# A nanobody against a LytTR family DNA-binding domain-containing protein from Cyclobacteriaceae

Target sequence: MPVSKIYLLESVGNYVRVFYENQQPLLHKSLTYLEQKLPEDLFFRANRQYMFNLDFISQIEPYFNSTLLIVMKSGHKIDLSQRQSAKFREITGV

Starting nanobody, numbered sequentially along the chain: QVQLQESGGGLVQAGGSLRLSCAASGSTGIIYKMGWYRQAPGKQREFVAISFISNTLYAGSVKGRFTISRDNAKNTVYLQMNSLEPEDTAVYYCNVRHRRVLYWGQGTQVTVSA

All structures and binding outcomes here were computed, and none was tested by experiment.

## CDR3 and its neighbours

The first mutant combined phenylalanine 52 to leucine in CDR2 with arginine 97 to tryptophan, arginine 100 to tyrosine and leucine 102 to isoleucine in CDR3. It was predicted to bind less strongly than the starting design, which remained the baseline. Salt bridges to the target's Asp41 and Glu40 disappeared with the arginines, and binder Lys33 lost its hydrogen bond to the target's Thr92 backbone. Aromatic rings may have suited this acidic loop poorly, but no single change could be blamed.

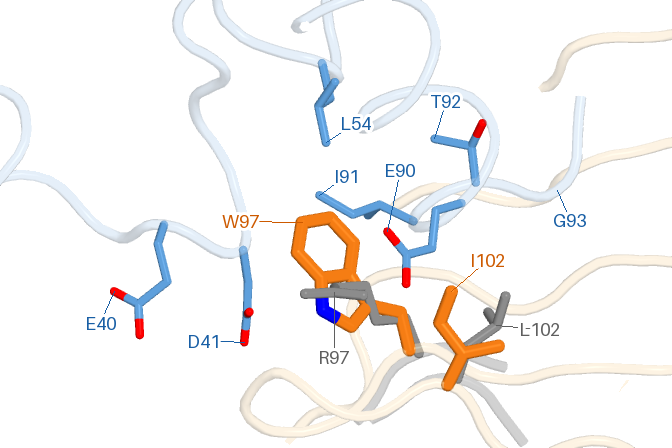
Arginine 97 to tryptophan and leucine 102 to isoleucine near target Asp41, Glu90 and Ile91, with old side chains gray, new ones orange and target residues blue. Here and below, any dashes link polar atoms that lie close in one sampled model; only those that persist from model to model count as bonds in the text.

For arginine 97 to threonine alone, the takeaway was that predicted binding improved. Threonine gave up the salt bridge to target Asp41 but kept touching target Ile91 and hydrogen-bonded to its backbone. The backbones of binder Arg99 and Arg100 also gained hydrogen bonds to Asp41, suggesting that a smaller residue let CDR3 settle against the target. This mutant became the baseline.

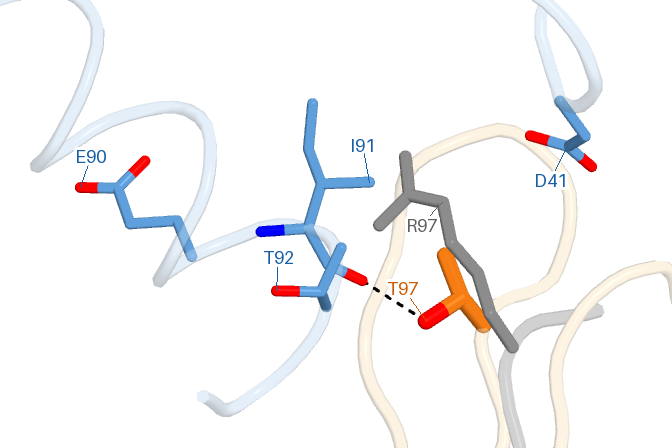
Arginine 97 to threonine beside target Asp41 and Ile91.

With histidine 98 to leucine, the binder was expected to bind just as tightly. Either side chain only grazed target Asp41, so this CDR3 position seemed to contribute little. The baseline stayed.

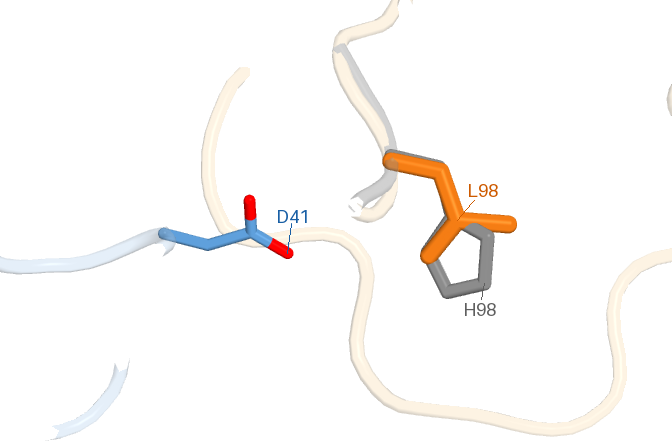
Histidine 98 to leucine near target Asp41.

## CDR2 and the target's strand

The leucine 57 to arginine mutant was predicted to bind far less avidly than the baseline. This CDR2 leucine had rested against the target's Ile57, Ser58 and Ile60, and with arginine the complex could not be modelled reliably. A long, charged side chain was probably a poor match for that largely greasy patch.

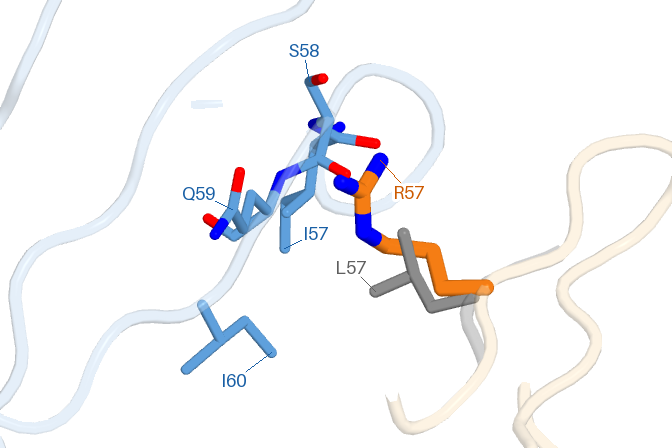
Leucine 57 to arginine, laid onto the earlier pose beside target Ile57, Ser58 and Ile60.

Serine 54 to threonine gave a predicted hit comparable to the baseline, and was set aside. Both residues hydrogen-bonded to target Asp55 through backbone and side chain. Threonine kept the hydroxyl, and its extra methyl group apparently made little difference.

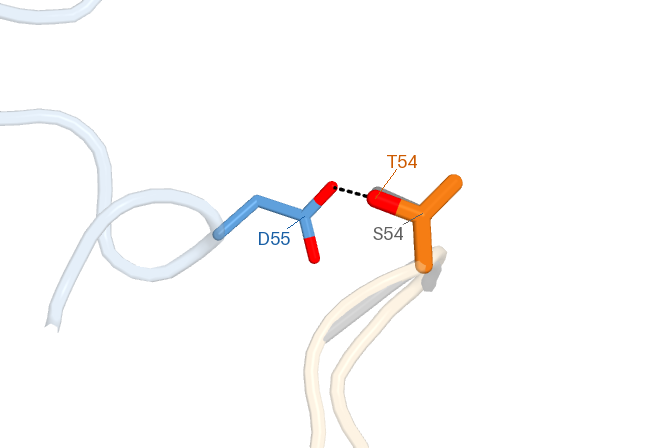
Serine 54 to threonine beside target Asp55.

## CDR1

The lysine 33 to leucine mutant was predicted to bind as strongly as the baseline, which was retained. Leucine still lay against target Thr92 but could not hydrogen-bond to its backbone, while the binder's framework Tyr37 gained contact with target Val94. Either the lysine's bond was worth little or the new packing offset its loss.

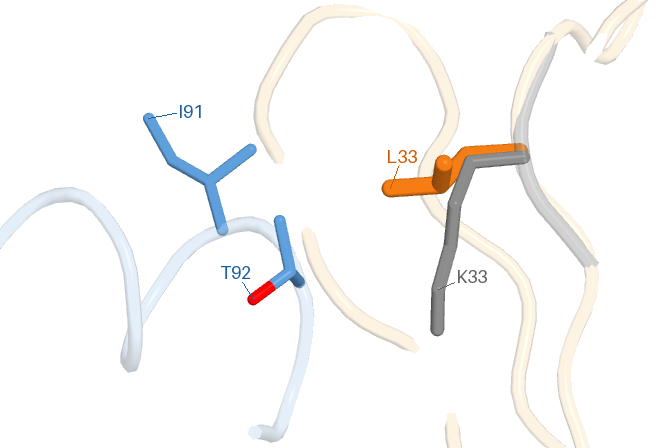
Lysine 33 to leucine beside target Ile91 and Thr92.

For tyrosine 32 to leucine, predicted binding deteriorated. The tyrosine had covered target Asp41 and Leu42, whereas leucine reached only Asp41. Binder Phe52 also lost contact with target Asp55, and binder Arg100 its backbone hydrogen bond to Asp41. The broad ring may have helped seat the neighbouring loops, and it was kept.

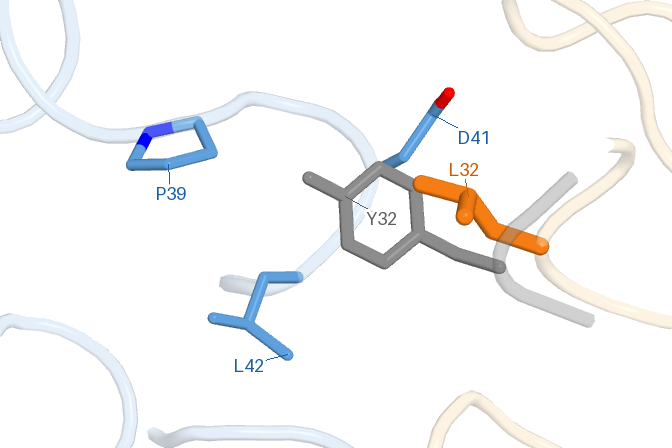
Tyrosine 32 to leucine near target Pro39, Asp41 and Leu42.

## The CDR3 edge and CDR2

With leucine 102 to isoleucine, the binder was expected to bind just as tightly, leaving the baseline unchanged. Both isomers merely brushed the target from Glu90 to Gly93, so the exact branching seemed unimportant.

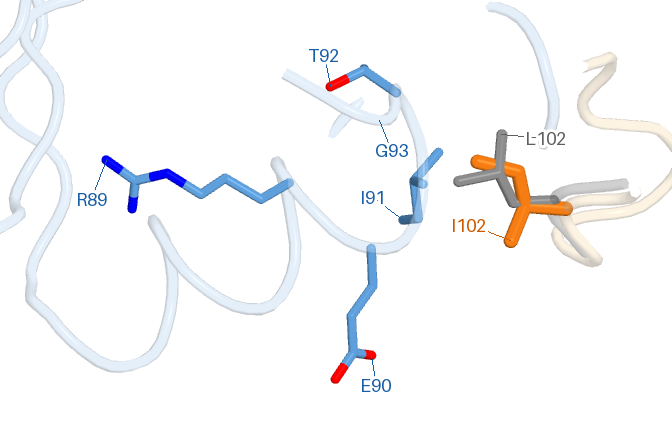
Leucine 102 to isoleucine alongside target Arg89 through Gly93.

A mutant joining phenylalanine 52 to leucine, leucine 57 to asparagine, arginine 100 to serine and leucine 102 to isoleucine was predicted to bind far less avidly than the baseline. No dependable binding arrangement emerged. The changes removed the binder's hydrophobic cover for target Ile57 and Ile60, along with the long side chain that had reached target Glu40, Phe43 and Ile91. Isoleucine 102 had been harmless alone, but the other changes could not be separated.

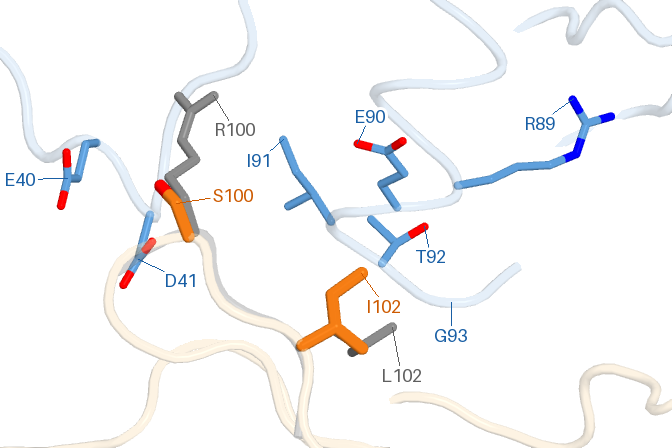
Arginine 100 to serine and leucine 102 to isoleucine, laid onto the earlier pose near target Glu40, Asp41 and Ile91.

Asparagine 55 to alanine gave a weaker predicted hit than the baseline. This CDR2 asparagine had hydrogen-bonded to the backbone of target Asp55 and Ile57 and to target Lys73. Alanine kept its own backbone bond and its contact with Asp55, but the amide's network was gone. A new contact between binder Phe52 and target Ile57 apparently did not compensate.

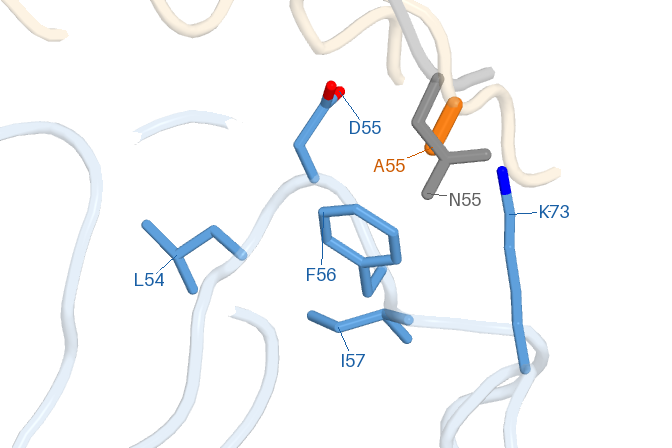
Asparagine 55 to alanine near target Asp55, Ile57 and Lys73.

The asparagine 55 to lysine mutant was predicted to bind far less strongly, and its placement on the target was uncertain. Lysine cannot both donate and accept hydrogen bonds as an amide does, and its charge may have been repelled by target Lys73. Asparagine stayed.

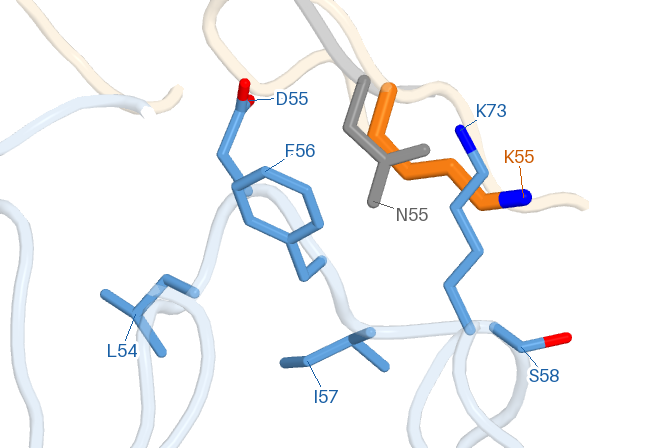
Asparagine 55 to lysine near target Asp55, Ile57 and Lys73.

For leucine 102 to aspartate, predicted binding deteriorated sharply. The leucine's light contacts gave little warning, yet the mutant yielded no trustworthy complex. A carboxylate may have been unwelcome near target Glu90 and the surrounding backbone carbonyls, where either hydrophobic isomer had been tolerated.

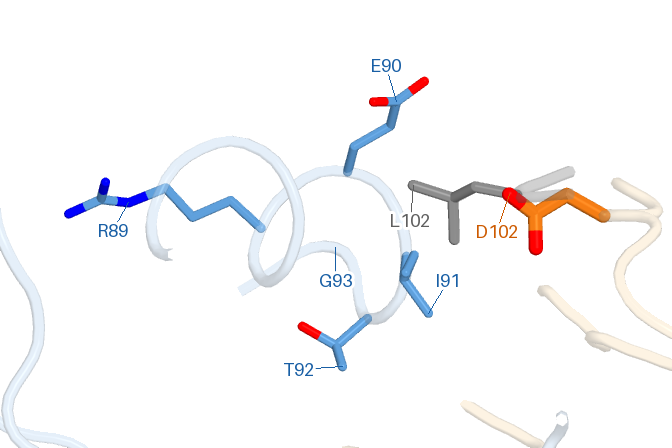
Leucine 102 to aspartate alongside target Glu90, Ile91 and Thr92.

With arginine 100 to lysine, the binder was expected to bind just as tightly. Lysine lost the hydrogen bonds to the backbone of target Glu40 and Phe43 and the contact with target Ile91, but formed a salt bridge with target Glu35. It still touched Glu40 and kept the backbone bond to Asp41. Either long, positive side chain seemed to suit this acidic area, and arginine was retained.

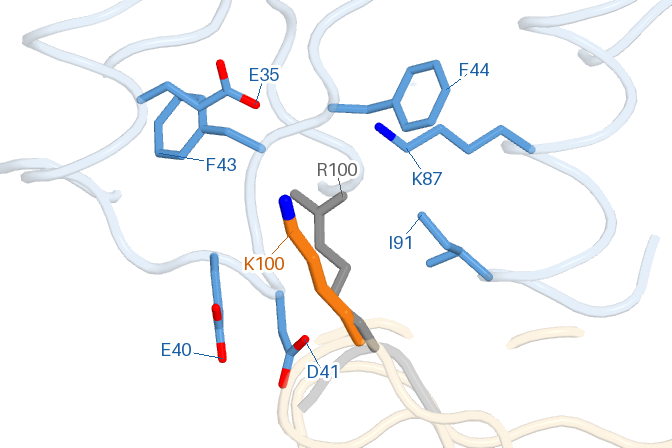
Arginine 100 to lysine among target Glu35, Glu40, Asp41 and Phe43.

## Hydrogen bonds around target Asp55 and Ile91

The serine 54 to asparagine mutant was predicted to bind about as well as the baseline, and was not adopted. Its backbone still bonded to target Asp55, although the side-chain bond and the backbone bond from binder Asn55 were lost. Binder Phe52 gained contact with target Ile57. The hydroxyl at position 54 therefore appeared dispensable.

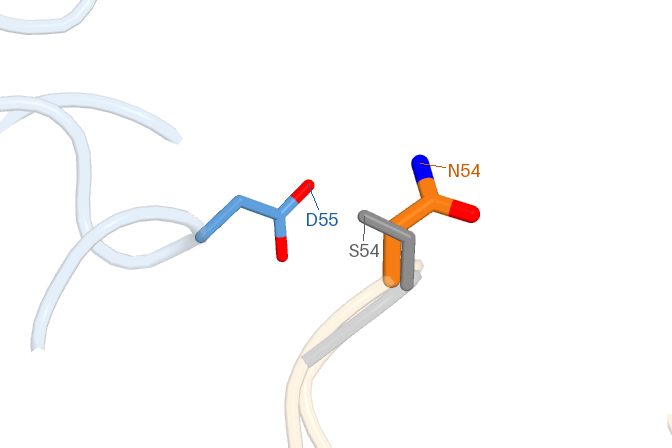
Serine 54 to asparagine beside target Asp55.

Asparagine 55 to tryptophan gave a weaker predicted hit than the baseline. The ring lay against target Asp55 and Ile57 and hydrogen-bonded to the target's Leu54 backbone, but the asparagine's bonds vanished. Binder Phe52 and Leu57 lost contact with Asp55 and Ile57 respectively, and binder Tyr37 switched its backbone partner from target Thr92 to Gly93. Together with alanine and lysine, this suggested a site specific for a compact amide.

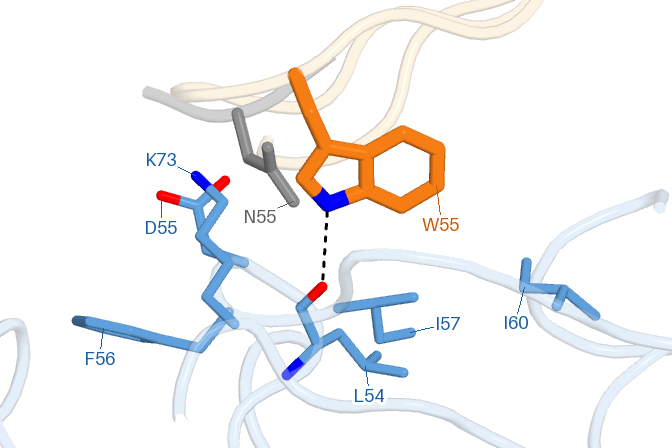
Asparagine 55 to tryptophan near target Leu54, Asp55, Ile57 and Lys73.

The lysine 33 to glutamine mutant was predicted to bind more strongly, and became the baseline. Glutamine stayed against target Thr92 while hydrogen-bonding to the backbone of Ile91 instead of Thr92. Binder Tyr37 also gained a bond to the target's Val94 backbone. Since leucine had made no difference, the benefit seemed to come from a well-placed amide rather than simply from removing the charge.

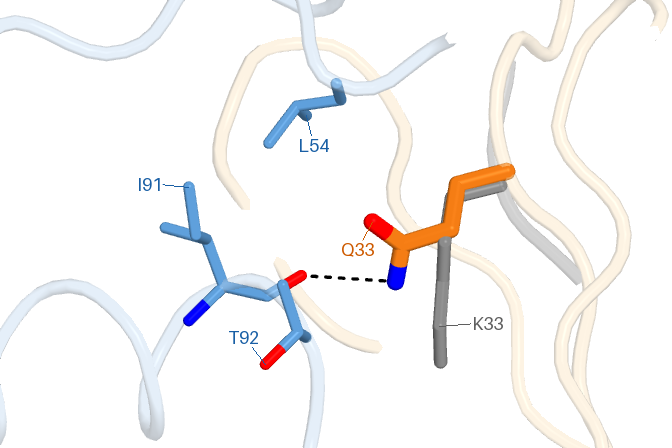
Lysine 33 to glutamine beside target Ile91 and Thr92.

## Across the binding loops

For tyrosine 32 to asparagine, phenylalanine 52 to tyrosine, serine 54 to methionine and leucine 57 to serine together, predicted binding deteriorated sharply. The mutant could not be placed on the target with confidence. Losing both the ring over target Leu42 and the leucine against target Ile57 and Ile60 was a plausible cause, consistent with earlier mutants, though no change was isolated.

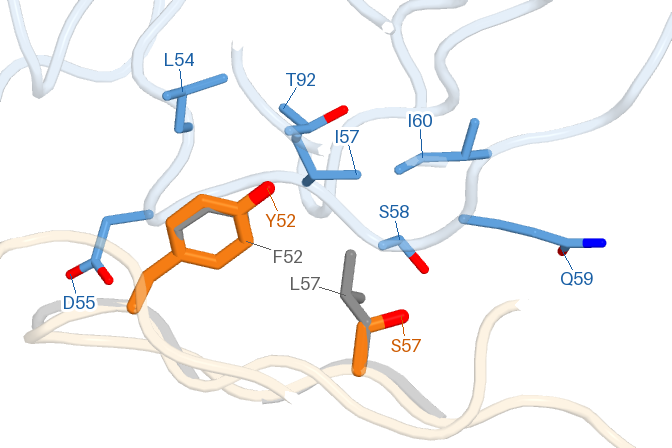
Phenylalanine 52 to tyrosine and leucine 57 to serine, laid onto the earlier pose near target Leu54, Asp55, Ile57 and Ile60.

With isoleucine 53 to leucine, threonine 97 to asparagine, histidine 98 to lysine and arginine 99 to asparagine, the binder was expected to bind just as tightly. Binder Leu53 kept the backbone bond to target Asp55, Asn97 preserved the contacts with target Ile91, and Lys98 only skimmed target Asp41. Binder Asn99 added a hydrogen bond to target Glu40 and Leu102 settled against Ile91, while Tyr37 lost its bond to target Val94. Gains and losses may have cancelled, and the baseline stayed.

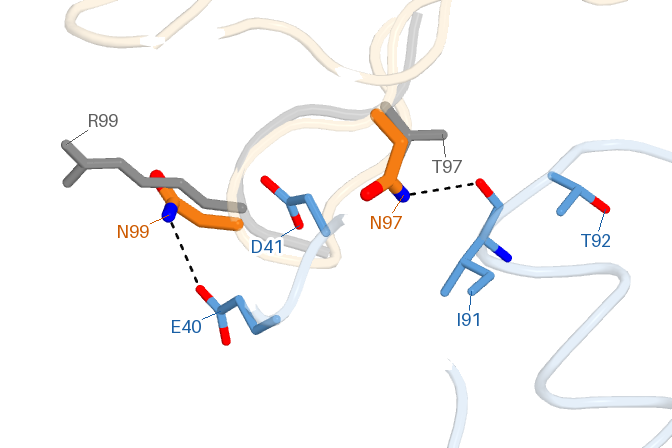
Threonine 97 to asparagine and arginine 99 to asparagine near target Glu40, Asp41 and Ile91.

The mutant combining phenylalanine 52 to isoleucine, serine 54 to threonine, histidine 98 to leucine and arginine 99 to asparagine was predicted to bind more avidly than the baseline, and replaced it. Binder Ile52 kept the contacts with target Leu54 and Asp55, Thr54 kept its bonds to Asp55, Leu98 stayed peripheral, and Asn99 again bonded to target Glu40. Binder Ile53 newly touched target Leu42 and Asp55, and binder Asn55 gained a bond to the target's Leu54 backbone. Against that, binder Tyr37 lost its bond to target Val94, and binder Leu57 its contact with target Ile60. A smaller residue at 52 may have let CDR2 sit closer, but the credit could not be assigned to any one change.

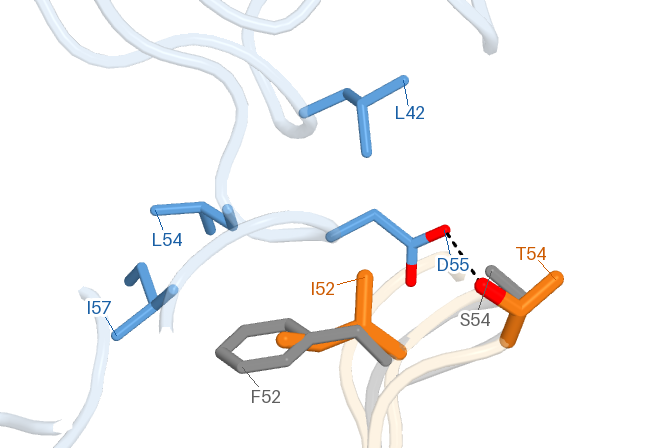
Phenylalanine 52 to isoleucine and serine 54 to threonine near target Leu42, Leu54 and Asp55.

## What the target wants

That mutant was the best overall, carrying Gln33, Ile52, Thr54, Thr97, Leu98 and Asn99. Its interface was modelled with confidence, and it was predicted to bind far better than the starting design.

Final sequence: QVQLQESGGGLVQAGGSLRLSCAASGSTGIIYQMGWYRQAPGKQREFVAISIITNTLYAGSVKGRFTISRDNAKNTVYLQMNSLEPEDTAVYYCNVTLNRVLYWGQGTQVTVSA

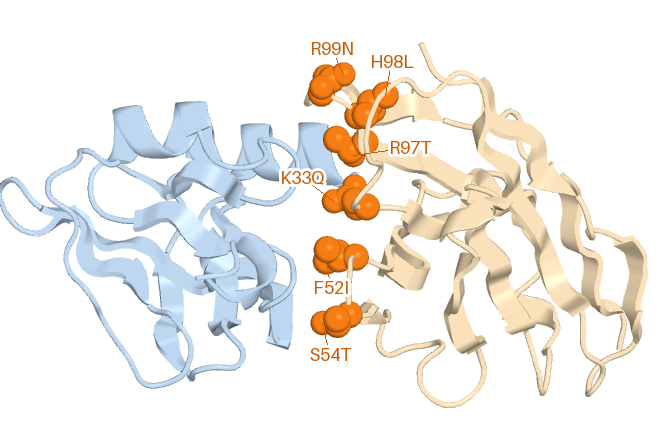
The final complex, with the target pale blue, the binder pale orange and side chains that differ from the start as orange spheres.

The predictions favored neutral polar side chains that hydrogen-bonded to the target's backbone: binder Asn55 along target Leu54 to Ile57, and binder Gln33 and Thr97 at target Ile91. Around these, they favored an aromatic ring at 32 over target Asp41 and Leu42, a hydrophobic residue at 52 against target Leu54, and leucine at 57 against target Ile57. Arginine or lysine at 100 suited the acidic area around target Glu40. Framework Tyr37 and Phe47 met the target's C-terminal tail but were never varied, while binder positions 54 and 98 tolerated the single substitutions tried.

The predictions argued against replacing Asn55, shrinking Tyr32, or placing arginine at 57 or aspartate at 102. Although much of this surface was acidic, positive charge was no general remedy, and at binder positions 33 and 97 a neutral hydrogen-bonding residue was expected to serve better.